# Substitutions in a nanobody against a Burkholderiales response regulator

The binder covers a surface where a largely hydrophobic helix face meets loops bearing exposed backbone and charged side chains. That surface belongs to a response regulator from Burkholderiales, possibly a single domain of it.

Target sequence: MSLNPPRILLVEDEAIIAFDIFMQLKDLGYDAVGPVKTGERAIEAAGHLRPDLILMDIHLAGEMDGISAAQAIRTQFDLPCVFLSAFDGDATRERAMLAKPSGYLTKPFAECDLRTVIEDALANP

Starting nanobody: QLQLVESGGGLVQAGGSMRLSCAASRNDDIIYTGWHRQAPGKQRELVAKIQHYSITYADSVKGRFTISRDNTKNTVYLQMNSLKVEDTAVYYCAAFGFEINELYWGQGTQVTVSS

Computed backbone of the complex, before any changes:
């Protein structure tokens, strides 16, 4: 790991889930930032905080979902996203893959699965 | 940045009451706020927390302590009644929330309960 731990922006609008994932990121040794709860704020935070990776829940508060936010962040800042998903249907998963994410996790997940997806995403941005 | 300022600690006789306050510098989307304490030679332990809309108390303080929040003042209170010598500790306020970027702790306030 570098002297500066990778910065991970968390985008999640459910408070209990956001706290849990944020603490897992800190336990894994990352520079966790956020959490933010809307796609619009995720785009703003990506620009200002300059994370190395965004963990992006697909379903967010507001009009913009996480897939749209990830596409905007890639377009504007060329930053990679890993999607966090509930048990979504095939159409949602298919749409998410068109955004070319650097990873995809289904909730609930173990901390070791979070570590693995982040390591893979950072190695292959 | 979020700053947390505790107040209200001090010396009190057993059986007495005391109220701690924790003023936050922001009133953004706070998800978690709570009180922890650390007695000499012991690990820091949860006393009471408000997480979202749920309140939780440590078993050792149930019925004696009450946590509350005044959102208009960005302040969380810990009302401590029927104090025991075992309640002697440094009490820390903690908070977490959206766009705060860290779990924040106050500097702590000493509560000393004399027999």
């Amino acid at each position: 790991m570098s002297l500066n731990p990778p910065r991970i922006l968390l985008v999640e609008d459910e408070a209990i889930i956001a706290f849990d994932i944020f603490m897992q990121l800190k336990d894994l040794g990352y520079d966790a930032v956020g959490p933010v709860k809307t796609g619009e704020r995720a785009i703003e935070a990506a620009g200002h905080l300059r994370p190395d990776l965004i963990l992006m829940d697909i379903h967010l508060a507001g009009e913009m979902d996480g897939i749209s936010a990830a596409q905007a962040i890639r377009t504007q800042f060329d930053l990679p996203c890993v999607f966090l998903s509930a048990f979504d249907g095939d159409a949602t998963r298919e749409r998410a893959m068109l955004a070319k994410p650097s990873g995809y996790l289904t909730k609930p997940f173990a901390e070791c699965d979070l570590r693995t997806v982040i390591e893979d995403a950072l190695a292959n941005p | 940045q979020l700053q947390l300022v505790e107040s209200g600690g001090g010396l009190v006789q057993a059986g007495g009451s005391m109220r701690l306050s924790c003023a936050a510098s922001r009133n953004d989307d706070i998800i978690y706020t709570g009180w922890h304490r650390q007695a000499p030679g012991k690990q820091r332990e949860l006393v009471a927390k408000i997480q979202h809309y749920s309140i939780t108390y440590a078993d050792s303080v149930k019925g004696r302590f009450t946590i509350s929040r005044d959102n208009t003042k960005n302040t969380v209170y810990l009302q401590m009644n029927s104090l025991k010598v075992e309640d002697t500790a440094v009490y820390y306020c903690a908070a977490f929330g959206f766009e705060i970027n860290e779990l924040y702790w106050g500097q702590g306030t000493q509560v000393t309960v004399s027999s």

Numbering is sequential along each chain and follows no antibody scheme. All structures and binding effects here are computed, not measured in a laboratory. Each candidate is made from the running best, initially the starting nanobody, and compared with it.

1. The first candidate changes Q to I at position 51 in CDR2, where glutamine only grazes I16 and F19 on the target helix. This is expected to help, and I51 joins the running best. Isoleucine rests against both residues, probably because a nonpolar side chain suits them better than an amide.

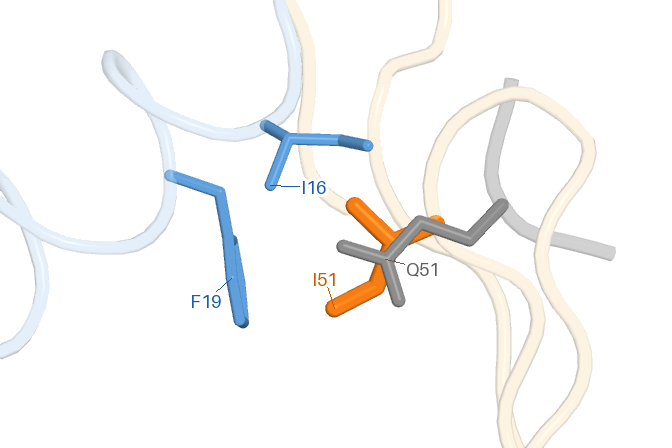
Q to I at position 51, with the old side chain gray, the new one orange, and target I16 and F19 blue. Throughout, dashed lines are the polar contacts of just the one model drawn; the text counts only contacts that most of the models share.

2. Next come H to L at position 52, F to W at 96 and N to M at 101. H52 touches target A15; in CDR3, F96 contacts target F19, F22 and P35, while N101 hydrogen-bonds to target G34. The combination is expected to hurt badly. No reliable binding arrangement emerges; tryptophan may be too bulky, but its effect is not isolated.

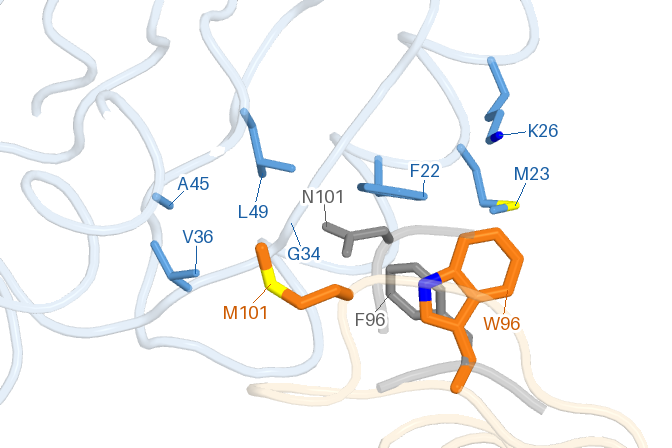
F to W at position 96 and N to M at 101, near target F22, M23 and G34.

3. S to R at position 54 replaces a CDR2 serine with no consistent target contact. Little change is expected, so serine stays. Arginine merely brushes target I16, apparently adding little.

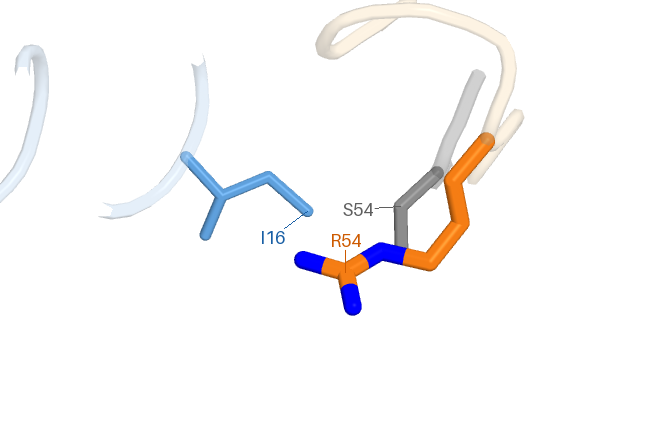
S to R at position 54, beside target I16.

4. L to F at position 103 enlarges a CDR3 residue that lacks a regular target partner. The expected effect is neutral, and leucine remains. Phenylalanine reaches target F19 and M23, so contacts alone do not explain the result.

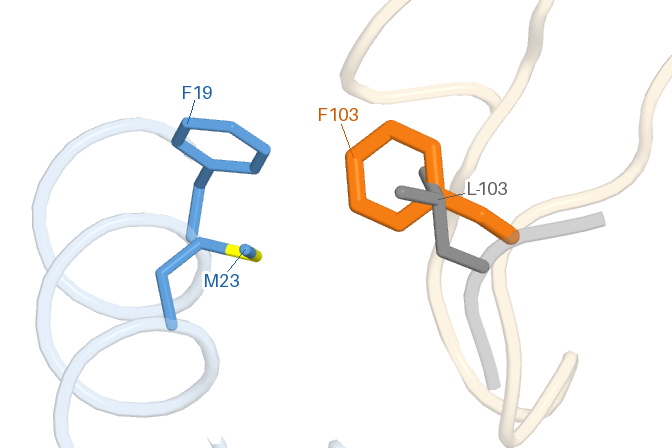
L to F at position 103, with target F19 and M23.

5. This candidate combines D to H at position 29, I to W at 51 and F to Q at 98. D29 in CDR1 forms a salt bridge with target K37, I51 meets target I16 and F19, and F98 in CDR3 nestles among target D13, A15, A18, P35 and K37. These substitutions are expected to hurt severely, leaving the binder's placement uncertain. Lost charge pairing, crowding and lost ring packing could each contribute.

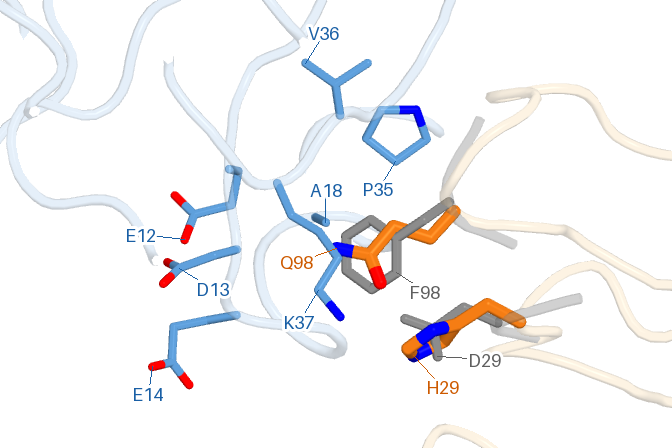
F to Q at position 98 and D to H at 29, near target D13, P35 and K37.

6. CDR3 receives F to M at position 96, E to W at 99 and N to Y at 101. F96 lies against target F19, F22 and P35, and N101 bonds to target G34. E99 makes a backbone hydrogen bond with target P35, touches target V36 and forms a salt bridge with target R41. The set is expected to hurt greatly. No dependable complex is predicted, perhaps because two large rings disrupt the backbone pairing or because the salt bridge is lost.

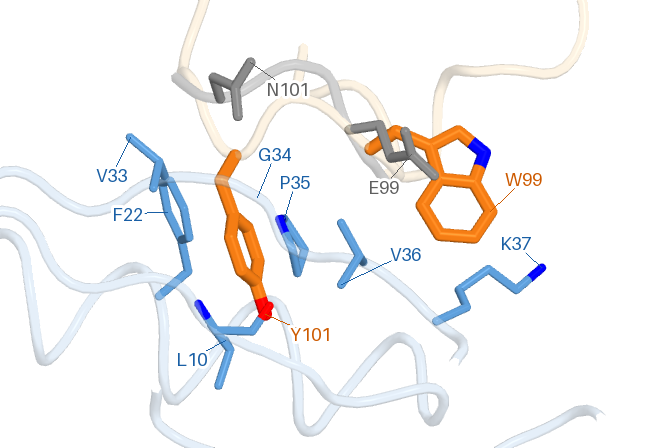
N to Y at position 101 and E to W at 99, along target G34, P35 and V36.

7. Here the substitutions are I to L at position 31, F to E at 96 and F to P at 98. I31 in CDR1 contacts target A15 and F19, while both phenylalanines span the target's helix and P35. Together they are expected to hurt heavily, and no clear docking results. Trading two rings for a charge and a backbone-constraining proline plausibly dismantles the hydrophobic center.

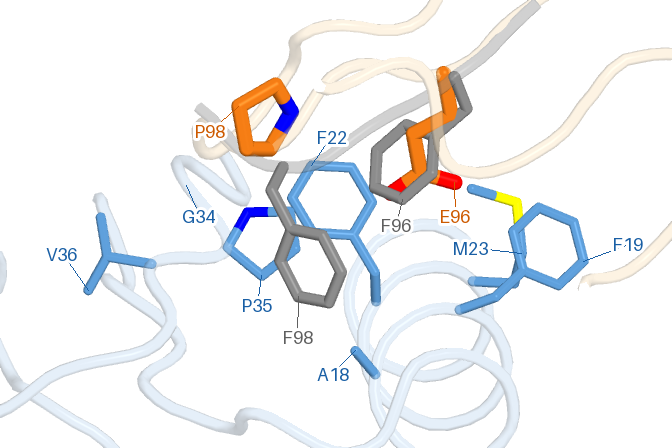
F to P at position 98 and F to E at 96, facing target A18, F19, F22 and P35.

8. F to N at position 98, alone, replaces the ring lying between target A15 and A18 and the neighboring loops. It is expected to hurt sharply. The binder cannot be placed reliably, suggesting that a small amide cannot fill the ring's space.

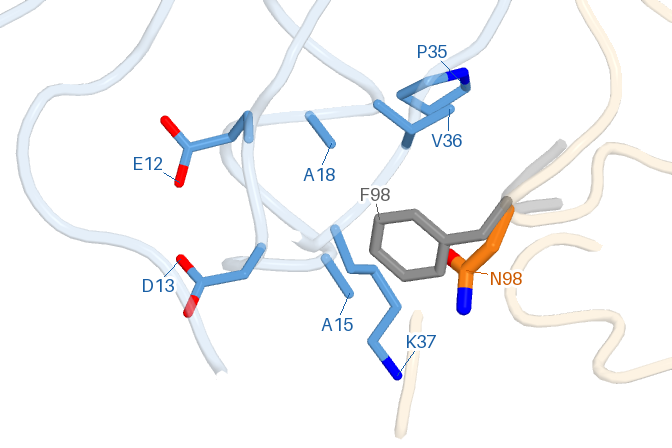
F to N at position 98, among target D13, A15, A18, P35 and K37.

9. I to Q at position 31 alters the side chain against target A15 and F19. This single substitution is expected to hurt a great deal. The resulting geometry is uncertain, but burying an amide against nonpolar residues is probably costly.

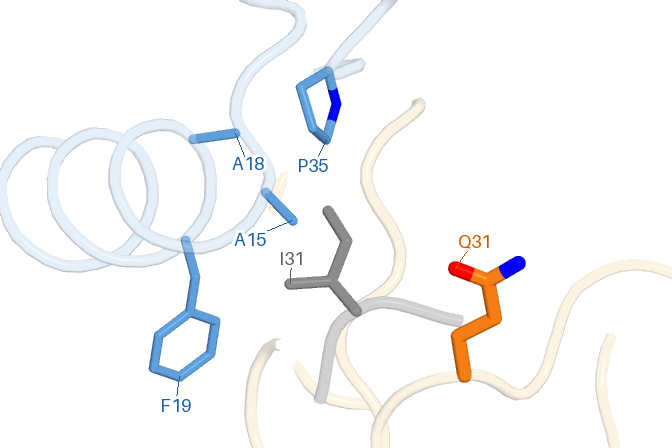
I to Q at position 31, near target A15 and F19.

10. E to F at position 99 replaces the binder's partner for target P35, V36 and R41. The exchange is expected to hurt substantially, with no trustworthy complex emerging. Phenylalanine cannot pair with arginine's charge as glutamate does, a likely cause, though its bulk may also matter.

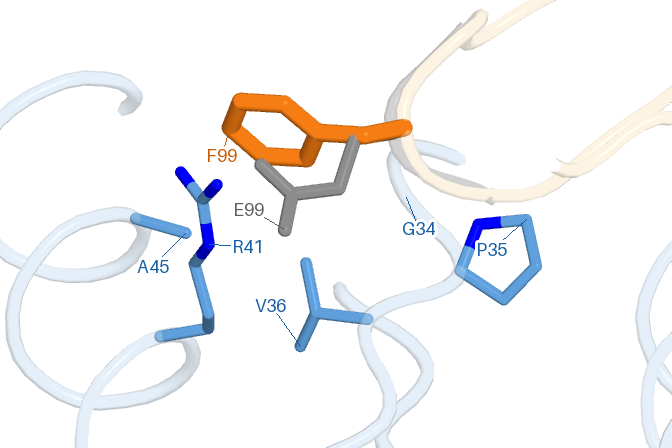
E to F at position 99, beside target P35, V36 and R41.

11. Y to L at position 32 accompanies I to V at 51 and E to T at 99. Y32 in CDR1 leans on target F19, I51 on target I16 and F19, and E99 pairs with target R41. The trio is expected to hurt badly, and its contacts are unresolved. Losing glutamate again is a plausible cause, but reduced helix coverage could contribute.

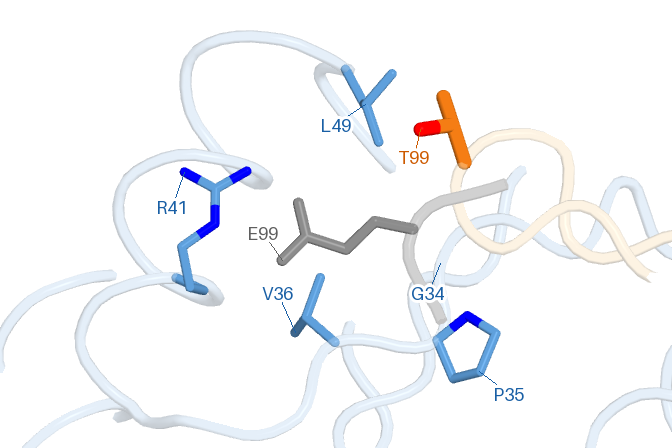
E to T at position 99, with target V36 and R41.

12. I to V at position 51 now comes with I to E at 100 and N to G at 101. I51 contacts target I16 and F19; I100 skims target G34, to which N101 bonds through both backbone and side chain. This is expected to hurt, so the running best still carries only I51. Valine keeps both partners, E100 remains peripheral and G101 retains only the backbone bond, while binder F98 loses target D13. Several small losses may add up.

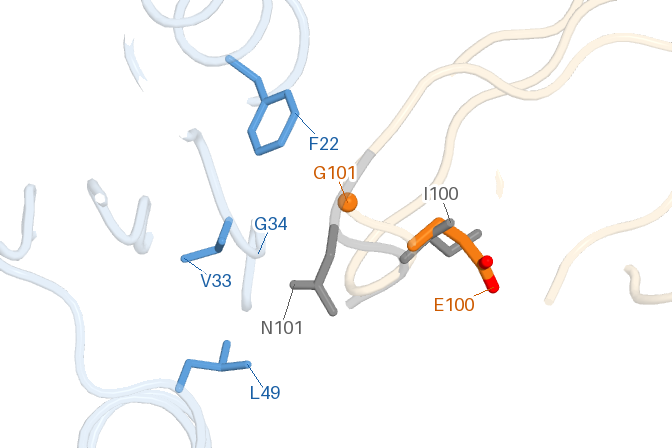
N to G at position 101 and I to E at 100, near target V33 and G34.

13. This candidate makes T to M at position 33, H to D at 52 and F to Y at 98. T33 in CDR1 has no lasting contact, H52 touches target A15, and F98 sits between the target's helix and loops. The group is expected to help, and all three enter the running best. M33 stays off the target and D52 keeps the same partner. Y98 preserves most of the ring packing, adds target V36 and hydrogen-bonds to the backbone of target E12, D13 and A15. Its hydroxyl offers a likely explanation, although no candidate isolates it.

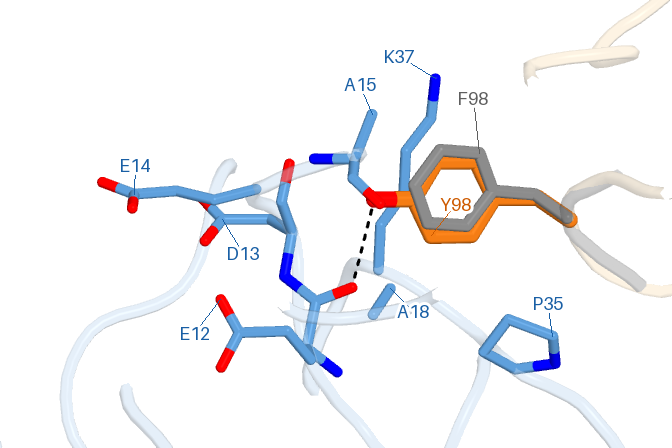
F to Y at position 98, among target E12, D13, A15 and P35.

14. Y to W at position 32 joins I to V at 51 and G to L at 97. Y32 and I51 share target F19, I51 also meets target I16, and G97 in CDR3 lightly touches target G34 and P35. They are expected to hurt severely, yielding no convincing arrangement. The larger side chains at 32 or 97 may not fit, and valine may weaken packing.

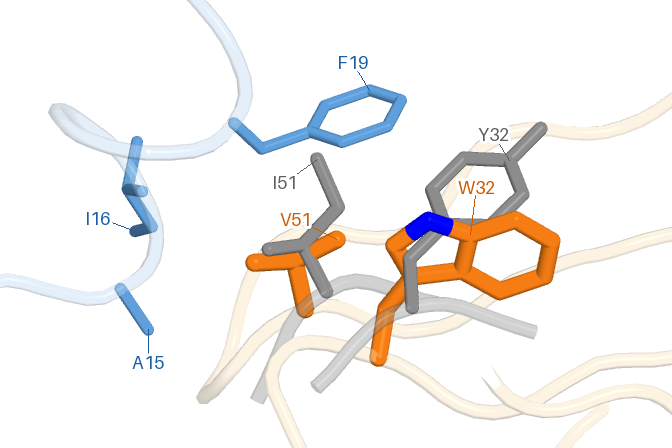
I to V at position 51 and Y to W at 32, against target A15, I16 and F19.

15. CDR3 takes G to V at position 97, N to G at 101 and L to F at 103. G97 grazes target G34 and P35, N101 bonds to target G34, and L103 now contacts target M23. These are expected to help, and all are carried forward. V97 has no stable contact, G101 keeps the backbone bond, and F103 meets target F19. Binder I31 gains target F19 and binder I51 gains target A15, while Y98 loses its bond to target E12 and its packing against target D13. The binder may settle better onto the helix. Since F103 was neutral earlier and G101 appeared in a poorer candidate, the benefit may depend on V97 or on context.

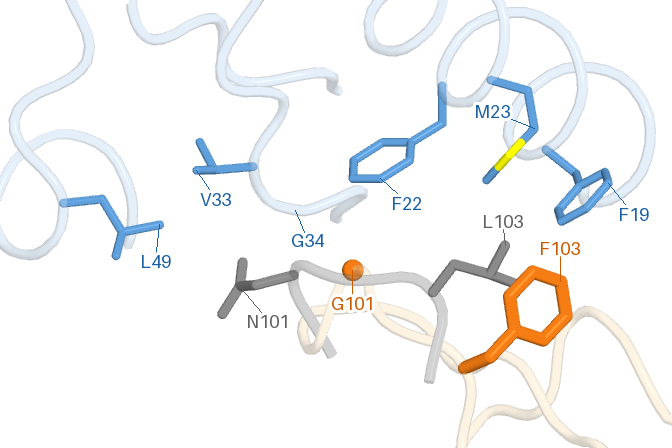
N to G at position 101 and L to F at 103, with target F19, M23 and G34.

16. D to L at position 29 is combined with Y to T at 32 and I to P at 51. D29 pairs with target K37, Y32 contacts target F19, and I51 covers target A15, I16 and F19. The substitutions are expected to hurt greatly and are dropped. No reliable placement remains, possibly reflecting the lost salt bridge, thinner packing and backbone strain from proline.

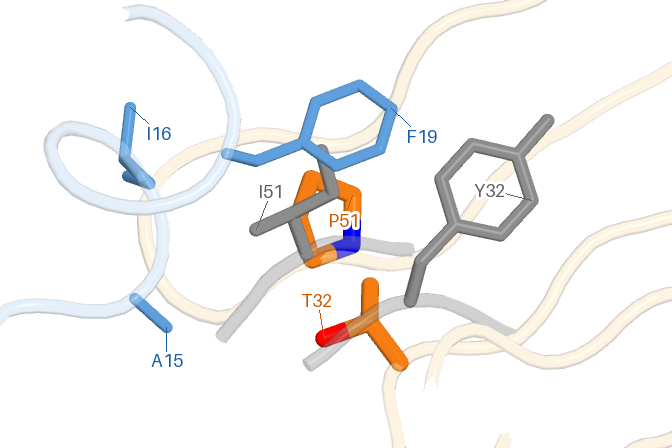
I to P at position 51 and Y to T at 32, beside target A15, I16 and F19.

The overall best is candidate 15, predicted to bind far better than the start. It carries M33, I51, D52, V97, Y98, G101 and F103.

Final nanobody: QLQLVESGGGLVQAGGSMRLSCAASRNDDIIYMGWHRQAPGKQRELVAKIIDYSITYADSVKGRFTISRDNTKNTVYLQMNSLKVEDTAVYYCAAFVYEIGEFYWGQGTQVTVSS

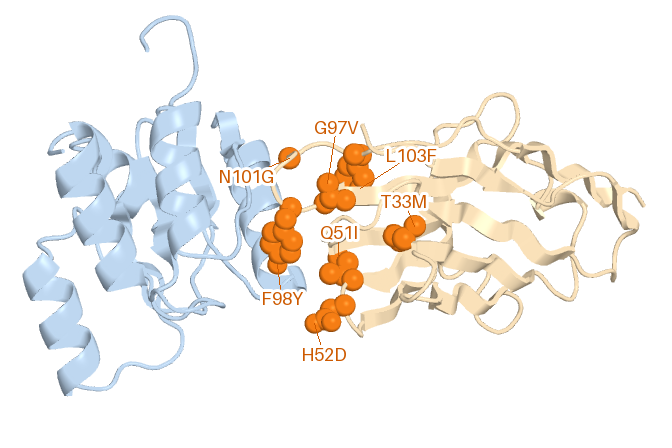
The final complex, with the target pale blue, the binder pale orange and side chains that differ from the start as orange spheres.

Against this target, the predictions favor nonpolar coverage of the helix around its F19: isoleucines at binder positions 31 and 51, alongside aromatic rings at 32 and 96, though those rings were never changed alone. Position 98 calls for an aromatic ring, with tyrosine also reaching target backbone. Along the target's loop, the favored design bonds through its backbone at 99 and 101, and places acidic residues at 29 and 99 opposite target K37 and R41. The predictions argue against amides at 31, 51 or 98, and against trading glutamate at 99 for a bulky nonpolar group.